The target was a conjectural phosphate transport system regulator from Thermoproteaceae, possibly a single domain of it.

Target sequence: MRRLLDYAEEEIARRIREGAKMAVEALSAALTEEPKAESIREISSRIHELHYEISDLVMEAVARYSPVATDLRFLKGALFVSYDIYRVARYAYDIAVVVEKLGSGCWSRRVVEVGEVVKRMVSTSVEMFLNKDISRLKEVEELDDNVVDKAYESSLVDVLRGADRCKVMETVVLRLLERASDHAVYIANHAYYLVTGQVKRH

Starting nanobody, numbered sequentially along the chain: QVQLQESGGGLVQAGGSLRLSCAASGSANYGYPYTWYRQAPGKQREWVATMVPINPWVYASSVEGRFTLSRDNAKNTVYLQMNSLKPEDTAVYYCNLYWWGMYYWGQGTQVTVSS

Backbone model:
């Protein structure tokens, strides 16, 4: 029973890692001058399928092995983490669609730079969950609050001072990046719960 | 391929200063996130500070106000200026770079703060 539970958890972890890598790739592909929204949609669909596969594996493990303590917290967390990874990929697709519709002749260094931060946050948060290592939690929180959120807020001020199509596109993309970074924070909070048994408070 | 080289560690008395360097070679971009971590004997690795492509850069509360990140774009090098050093700052310090979905680590540099 324990050996089979360990195997099930390893299979879940492998799929989470695969989905996270694909979500980061989707963000990278979306944050180019001419993204291909249809190919990013396909990536997001594959991640959605991984989420359903993980959900089935979690439900099977719970039903067959009656996990407790850390194992139960891992299986619960895997449901939410795999969904958060899917949401990140969906935001990458939404970015690509916005750039296709509004971005002709537009380029934003700020969008690319914030995108690198969000990709770091996603990768770090997933590693925290899979490795049961919350030493990076404060890094993720600080990047969300002081970099990503503030970049979006600053772009709103820029639009209010003088809107044009490229600034509107930039603000919408930064909002979508801020939404993706929220899911990285949610993943980090699930890692915190996995390790401590406590829900993270602000 | 990206390679990282830390330097600048050493032995210093409490209240002293050191400047750590992290030099990147290869295709690395100055605007990509750089992070300093440290690990003391018998302890878990601890986040110290992160340089991101845009301001502000972020610091752990244990070092905020004492440690300062900077960079030299011509040398493709990130610095960690460590002032008002305390014995609890004793650790191996690692530079980490996130580049194209990959993490790159240096070998580490030892910092020892004597009381």
């Amino acid at each position: 029973m324990r050996r089979l539970l360990d195997y099930a958890e390893e299979e879940i972890a492998r799929r989470i890692r695969e989905g996270a890598k694909m979500a980061v790739e989707a963000l990278s592909a979306a944050l180019t001058e001419e993204p291909k929204a249809e190919s990013i949609r396909e990536i997001s669909s594959r991640i959605h399928e991984l989420h359903y596969e993980i959900s089935d594996l979690v439900m099977e493990a719970v039903a067959r092995y009656s996990p407790v303590a850390t194992d139960l917290r891992f299986l619960k967390g895997a449901l939410f983490v795999s969904y958060d990874i899917y949401r990140v990929a969906r935001y990458a697709y939404d970015i690509a669609v916005v750039v296709e519709k509004l971005g002709s002749g537009c380029w934003s260094r700020r969008v690319v730079e914030v995108g690198e931060v969000v990709k770091r946050m996603v990768s770090t948060s997933v590693e925290m969950f899979l490795n049961k290592d919350i030493s990076r939690l404060k890094e993720v929180e600080e990047l969300d609050d002081n970099v990503v959120d503030k970049a979006y807020e600053s772009s709103l001020v820029d639009v209010l001072r003088g809107a044009d199509r490229c600034k509107v596109m930039e603000t919408v993309v930064l909002r979508l990046l801020e939404r993706a970074s929220d899911h990285a924070v949610y993943i980090a909070n699930h890692a915190y719960y996995l390790v401590t048994g406590q829900v993270k408070r602000h | 391929q990206v390679q990282l080289q830390e330097s600048g560690g050493g032995l210093v008395q409490a209240g002293g200063s050191l400047r750590l360097s992290c030099a990147a070679s290869g295709s690395a971009n100055y605007g990509y996130p750089y992070t300093w971590y440290r690990q003391a004997p018998g302890k878990q690795r601890e986040w110290v500070a992160t340089m991101v492509p845009i301001n502000p850069w972020v610091y752990a509360s244990s070092v905020e106000g004492r440690f300062t990140l900077s960079r030299d774009n011509a040398k493709n090098t990130v610095y960690l200026q460590m002032n008002s050093l305390k014995p609890e700052d004793t650790a191996v310090y690692y530079c980490n770079l996130y580049w194209w979905g990959m993490y790159y680590w240096g070998q580490g540099t030892q910092v020892t703060v004597s009381s």

All structures and outcomes here came from computation, and no affinity was measured.

## Design 1: Asn96 to Leu

Asn96 in the nanobody's CDR3, which hydrogen-bonded to the target's Arg120, was changed to Leu. Predicted affinity for this variant fell sharply, and the starting nanobody remained the best design so far. The complex could not be modelled with confidence. Leucine is similar in size but cannot accept a hydrogen bond, so it probably left the charged end of the arginine short of a partner.

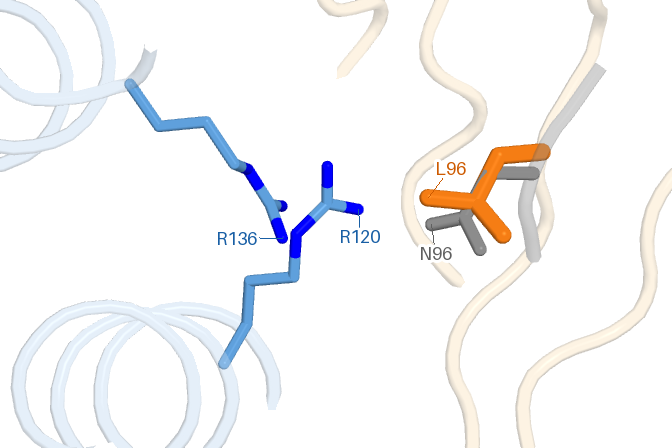
Asn96 to Leu beside the target's Arg120 and Arg136, with the old side chain gray, the new one orange and target residues blue. Only one of the repeated predictions is pictured each time, with dashes for its possible hydrogen bonds; the description keeps to bonds found in a majority of the models.

## Design 2: Pro53 to Ile

In CDR2, Pro53 rested against the target's Glu113 and was replaced with Ile. The result was a much worse predicted binder, with no reliable placement on the target, and it was dropped. Proline restricts the backbone, and a bulkier residue without that ring may have disturbed the shape of the loop.

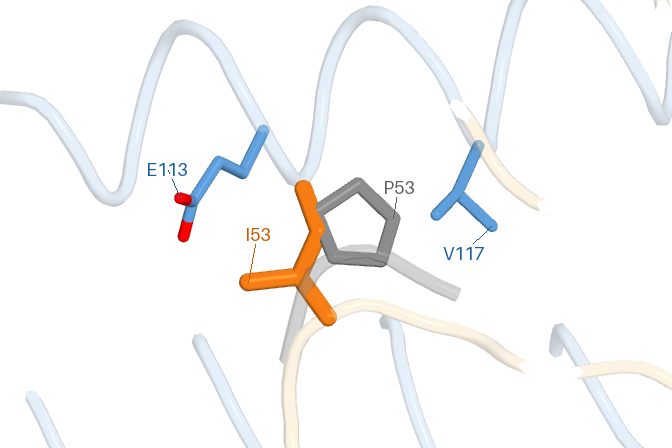
Pro53 to Ile, laid onto the earlier design's pose, with the target's Glu113 and Val117.

## Design 3: Ile54 to Gly and Tyr98 to Phe

This design combined Ile54 to Gly in CDR2 with Tyr98 to Phe in CDR3. Ile54 had packed against the target's Glu113 and Val147, while Tyr98 lay on its Lys119 and Arg120 and hydrogen-bonded to the Lys119 backbone. Together the changes badly hurt predicted binding, and neither was kept. The binding arrangement became uncertain. Glycine removed a hydrophobic side chain and phenylalanine removed a hydroxyl, so either could have been responsible.

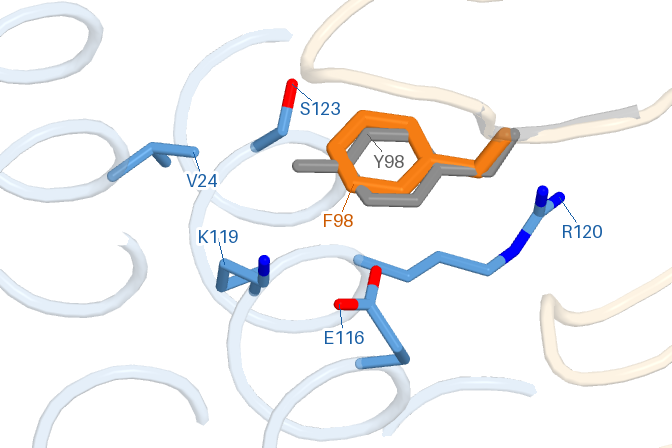
Tyr98 to Phe with the target's Val24, Glu116, Lys119, Arg120 and Ser123.

## Design 4: Tyr32 to Asn

Tyr32 of CDR1, which leaned on the target's Glu116, became Asn. Predicted affinity dropped steeply and the substitution was discarded. No trustworthy model of the complex emerged. A short amide probably could not replace the broad surface that the ring offered to the glutamate, or any support it gave to CDR1.

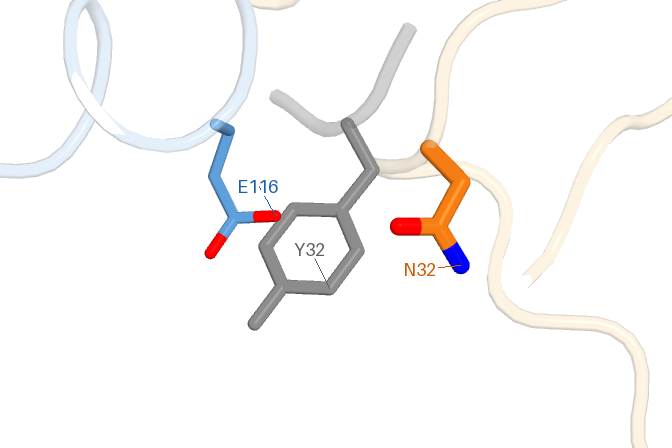
Tyr32 to Asn beside the target's Glu116.

## Design 5: Pro33 to Asp

The neighboring CDR1 residue, Pro33, only grazed the target's Glu116 and was changed to Asp. This gave a worse predicted binder, so the starting sequence stayed in place. Its position on the target was too uncertain to read contacts from. A negative charge near Glu116 or a looser loop might have been costly in this sequence, although the target's positive Arg120 also lay nearby.

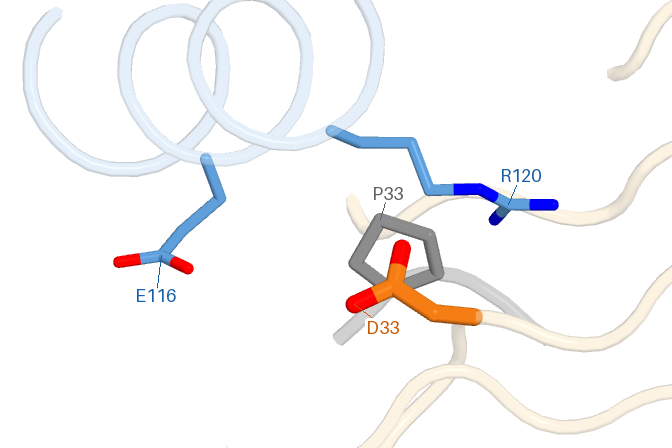
Pro33 to Asp with the target's Glu116 and Arg120.

## Design 6: Ile54 to Gly and Tyr103 to Gln

Ile54 to Gly was paired here with Tyr103 to Gln in CDR3. Ile54 had touched the target's Glu113 and Val147. Tyr103 had packed against its Arg120 and Ser123 and hydrogen-bonded to the side chain and backbone of Thr124. The pair greatly hurt binding in the prediction and was set aside. There was no dependable bound structure. Both substitutions removed packing surface, a plausible cause, but their effects could not be separated.

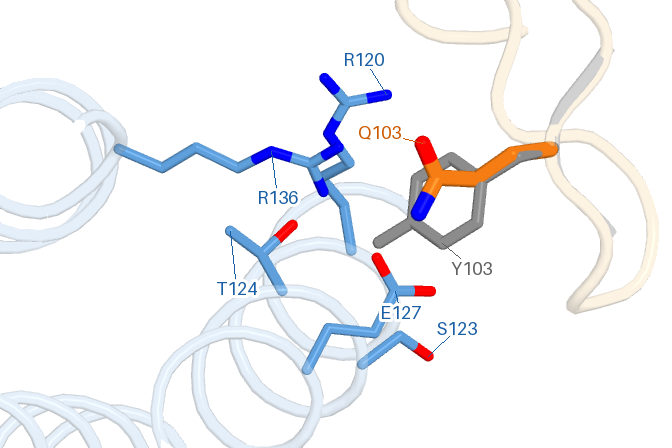
Tyr103 to Gln, laid onto the earlier design's pose, with the target's Arg120, Ser123, Thr124, Glu127 and Arg136.

## Design 7: Ile54 to Met

Ile54, the CDR2 residue against the target's Glu113 and Val147, was changed on its own to Met. Computed affinity went far down, and Ile was retained. The variant could not be docked convincingly. Methionine is also hydrophobic, but longer and more flexible, which suggested that the compact, branched shape of isoleucine mattered.

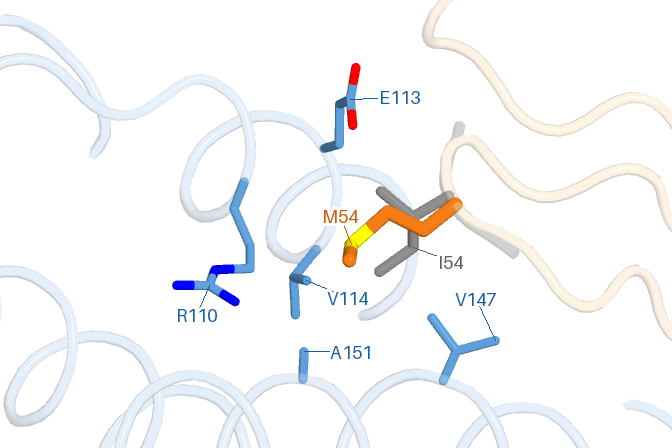
Ile54 to Met with the target's Arg110, Glu113, Val114, Val147 and Ala151.

## Design 8: Tyr98 to His

His replaced Tyr98, which had covered the target's Lys119 and Arg120 and hydrogen-bonded to the Lys119 backbone. The variant was predicted to be a worse binder and was not carried forward. Its bound position was unclear. Histidine is aromatic and polar, but shorter, and probably could not both cover these side chains and reach the backbone.

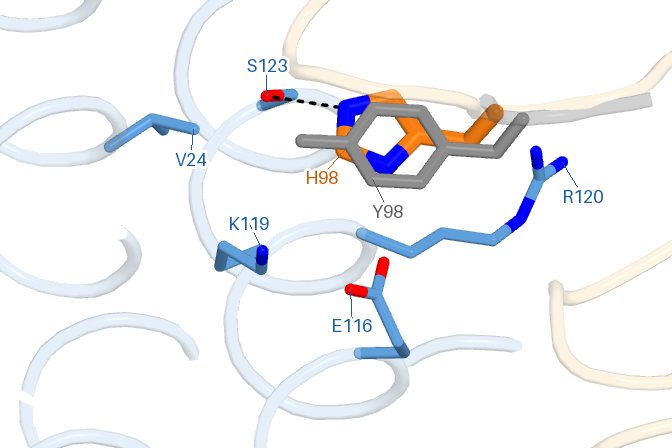
Tyr98 to His with the target's Val24, Glu116, Lys119, Arg120 and Ser123.

## Design 9: Val52 to Thr

Val52 in CDR2 sat against the target's Val117 and Val147 and was changed to Thr. The change was roughly neutral for predicted binding and was not adopted.

Thr52 still touched Val117 but no longer Val147. The nanobody's Ile54 also left Val147, meeting the target's Arg110 and Val114 instead, and its Tyr98 gained contact with the target's Ser123. Threonine has nearly the shape of valine, which probably let the loop settle with gains and losses in balance.

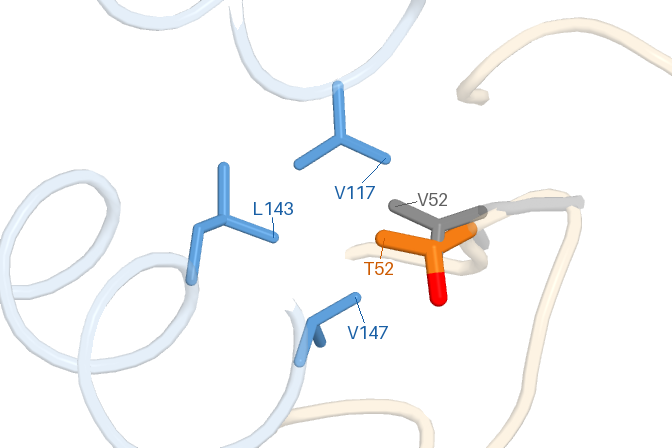
Val52 to Thr with the target's Val117, Leu143 and Val147.

## Design 10: Tyr98 to Leu

Tyr98, with its ring on the target's Lys119 and Arg120 and its hydrogen bond to the Lys119 backbone, was next changed to Leu. Predicted affinity decreased greatly, and Tyr stayed. The modelling gave no credible complex. Leucine has neither a ring nor a polar tip. Taken with the milder loss for histidine, this suggested that the site suited a long aromatic residue able to form a hydrogen bond.

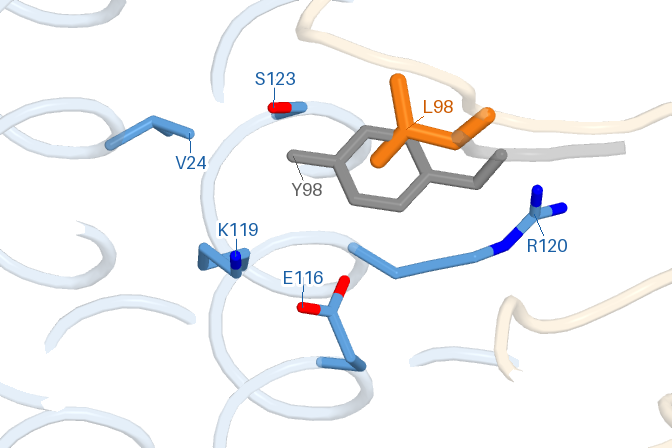
Tyr98 to Leu with the target's Val24, Glu116, Lys119, Arg120 and Ser123.

## Design 11: Pro56 to Trp

Pro56 in CDR2, in contact with the target's Asn146, became Trp. This made a far worse binder in the calculation and was rejected. No well-defined pose was found. The large indole may have crowded the target's helix, and losing proline may also have altered the turn of the loop.

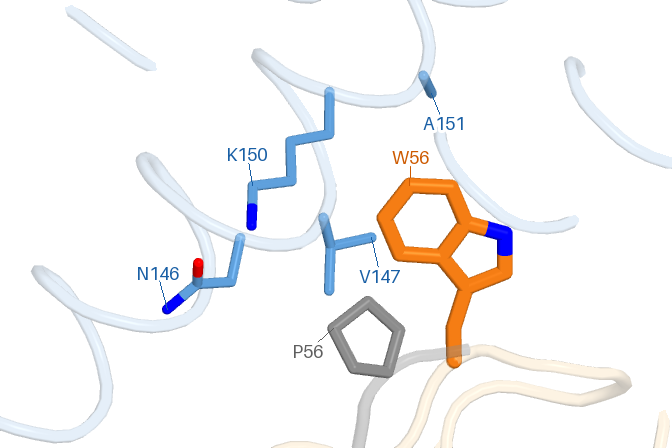
Pro56 to Trp with the target's Asn146, Val147, Lys150 and Ala151.

## Design 12: Pro33 to Asp and Ile54 to Gly

Pro33 to Asp was combined with Ile54 to Gly. The proline had just brushed the target's Glu116, and the isoleucine had packed on its Glu113 and Val147. The combination severely hurt predicted binding, leaving the starting nanobody as the best design so far. The interface could not be resolved with confidence. The loss was larger than with Asp33 alone, which pointed to a cost from Gly54, perhaps through lost packing and a floppier CDR2.

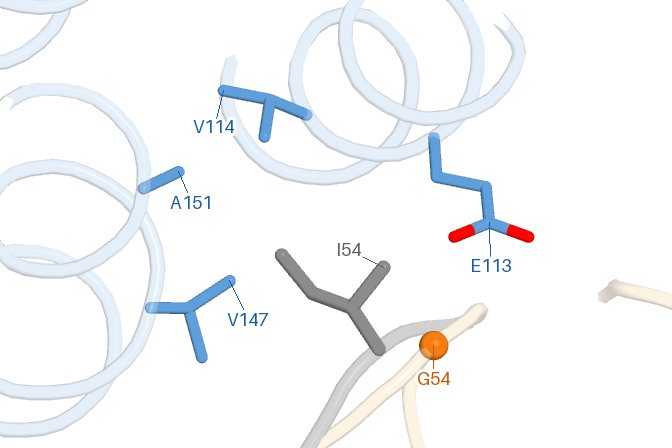
Ile54 to Gly with the target's Glu113, Val114, Val147 and Ala151.

## Design 13: Tyr103 to Phe

Tyr103 in CDR3 was changed to Phe. It had rested on the target's Arg120 and Ser123 and hydrogen-bonded to Thr124. Predicted affinity went up, and this became the best design so far.

Phe103 lost the hydrogen bonds but packed against the target's Arg120, Ser123, Thr124 and Glu127. Elsewhere, the nanobody's Val58 reached the target's Leu143, and Tyr98 reached Ser123. Without its hydroxyl, the ring probably seated better against the helix. Polar residues can offer good packing surfaces, and a buried hydrogen bond does not always repay the cost of shedding water.

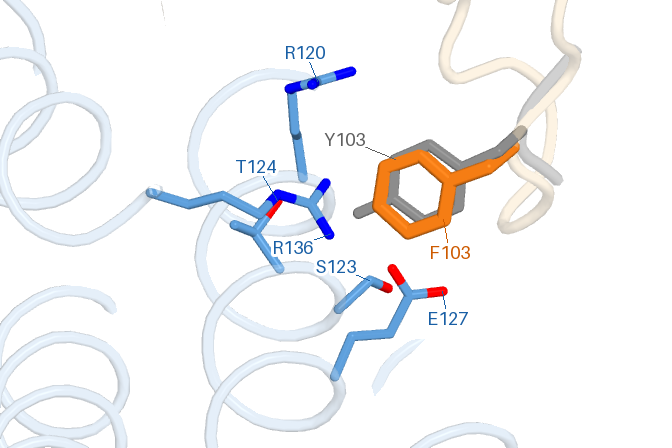
Tyr103 to Phe with the target's Arg120, Ser123, Thr124, Glu127 and Arg136.

## Design 14: Met102 to Asn

With Phe103 in place, the adjacent CDR3 residue Met102, which had no consistent contact with the target, was changed to Asn. This was a better predicted binder and took over as the best design so far.

Asn102 made no consistent contact either, but Phe103 now also touched the target's Arg136. The contacts at position 102 did not explain the gain. A small polar residue may have suited the loop better and helped to position the neighboring ring.

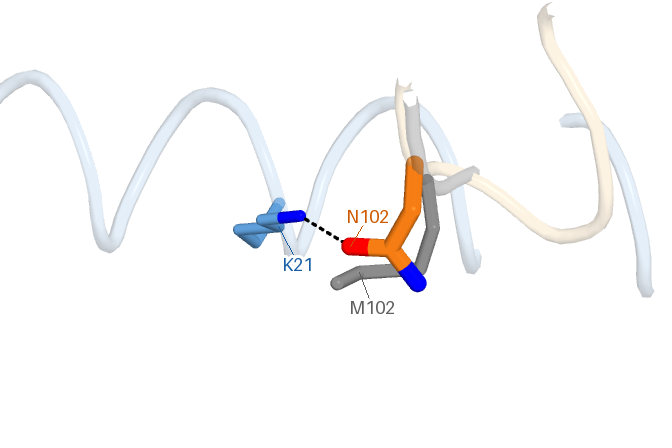
Met102 to Asn with the target's Lys21.

## Design 15: Phe103 to Tyr

Phe103 was returned to Tyr while Asn102 was kept. The phenylalanine had packed against the target's Arg120, Ser123, Thr124, Glu127 and Arg136. The change strongly hurt predicted binding, so Phe remained.

Tyr103 hydrogen-bonded to Thr124 and the Arg120 backbone, and still packed on Arg120, Ser123 and Thr124, but it lost Glu127 and Arg136. The nanobody also lost the salt bridge from its Arg45 to the target's Asp133, along with the packing of Pro33 on the target's Glu116 and Ile54 on its Val114. As design 13 had suggested, satisfying the hydroxyl seemed to compromise the wider fit.

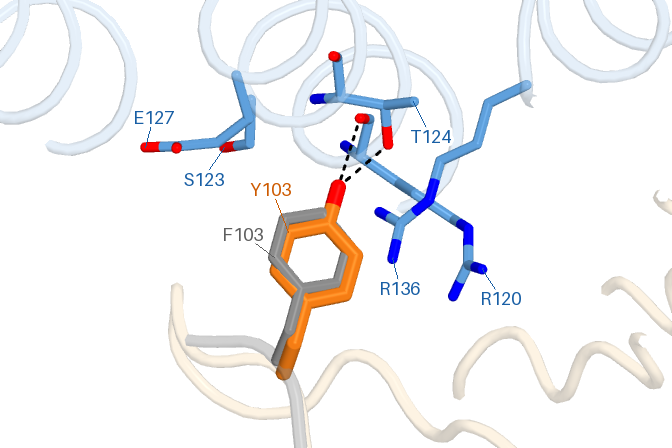
Phe103 to Tyr with the target's Arg120, Ser123, Thr124, Glu127 and Arg136.

## Design 16: Pro33 to Asp and Val58 to Ile

Pro33 to Asp in CDR1 and Val58 to Ile in CDR2 were added to the design carrying Asn102 and Phe103. There, Pro33 packed against the target's Glu116 and Arg120, and Val58 against its Glu142 and Leu143. Predicted affinity rose, and both substitutions were kept.

Asp33 retained its packing and formed a salt bridge with Arg120, despite lying near the like-charged Glu116. Ile58 touched the same residues as valine had. The backbones of the nanobody's Tyr34 and Met51 gained hydrogen bonds to Arg120, and its Thr50 packed on the target's Glu139. In exchange, Tyr32 left Glu116, Tyr37 lost its hydrogen bond to Arg120, and the Arg45 backbone lost its bond to the target's Ser135.

A better-enclosed Arg120 and fuller packing at Leu143 were both plausible reasons, and neither substitution could be credited alone. Since Asp33 had lowered predicted binding in the starting sequence, any benefit from it probably depended on the other changes.

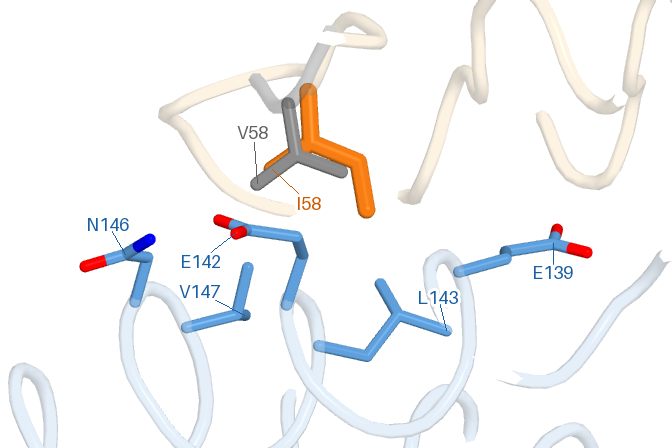
Val58 to Ile with the target's Glu139, Glu142, Leu143, Asn146 and Val147.

## The resulting nanobody

Design 16 was the best overall, carrying Pro33 to Asp, Val58 to Ile, Met102 to Asn and Tyr103 to Phe. It was predicted to bind far better than the starting nanobody, with a confidently modelled interface.

Final sequence: QVQLQESGGGLVQAGGSLRLSCAASGSANYGYDYTWYRQAPGKQREWVATMVPINPWIYASSVEGRFTLSRDNAKNTVYLQMNSLKPEDTAVYYCNLYWWGNFYWGQGTQVTVSS

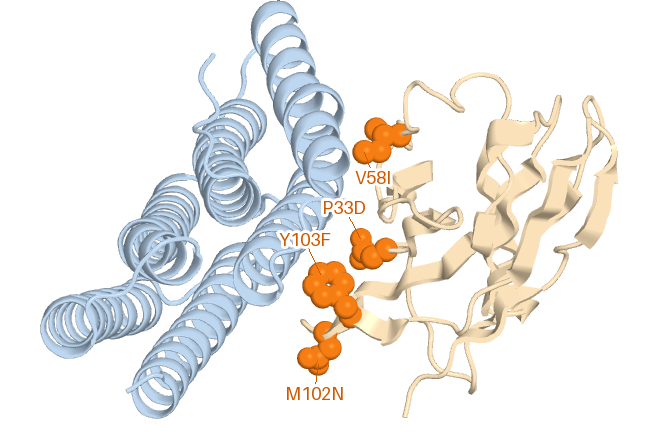
The final complex, with the target pale blue, the nanobody pale orange and the side chains that differ from the start as orange spheres.

## What the target wants from a binder

The predictions favored polar partners around the target's Arg120, supplied in the final nanobody by Asp33, Thr35 and the backbones of Tyr34 and Met51. The target's Glu139 took hydrogen bonds from the nanobody's Thr35, Tyr37 and Thr50. The framework added Trp47 across the target's Lys138, Glu139 and Glu142, and Arg45 paired with its Asp133, although these positions were never varied.

In CDR3, the predictions favored Tyr98 over the target's Lys119, Arg120 and Ser123, and a plain phenyl ring at 103 against its Ser123, Thr124, Glu127 and Arg136. Position 102 did better with Asn, which in the final model hydrogen-bonded to the target's Lys21. CDR2 was suited by compact, branched side chains: Val or Thr at 52 on the target's Val117, Ile54 on its Arg110, and Val or Ile at 58 on its Glu142 and Leu143.

The predictions argued against a hydroxyl on the ring at 103, Leu in place of Asn96, smaller replacements for Tyr32 or Tyr98, and bulky replacements for Pro53 or Pro56. They also disfavored Met at 54 and every combination containing Gly54. An acid at 33 was favored only alongside the other three final substitutions.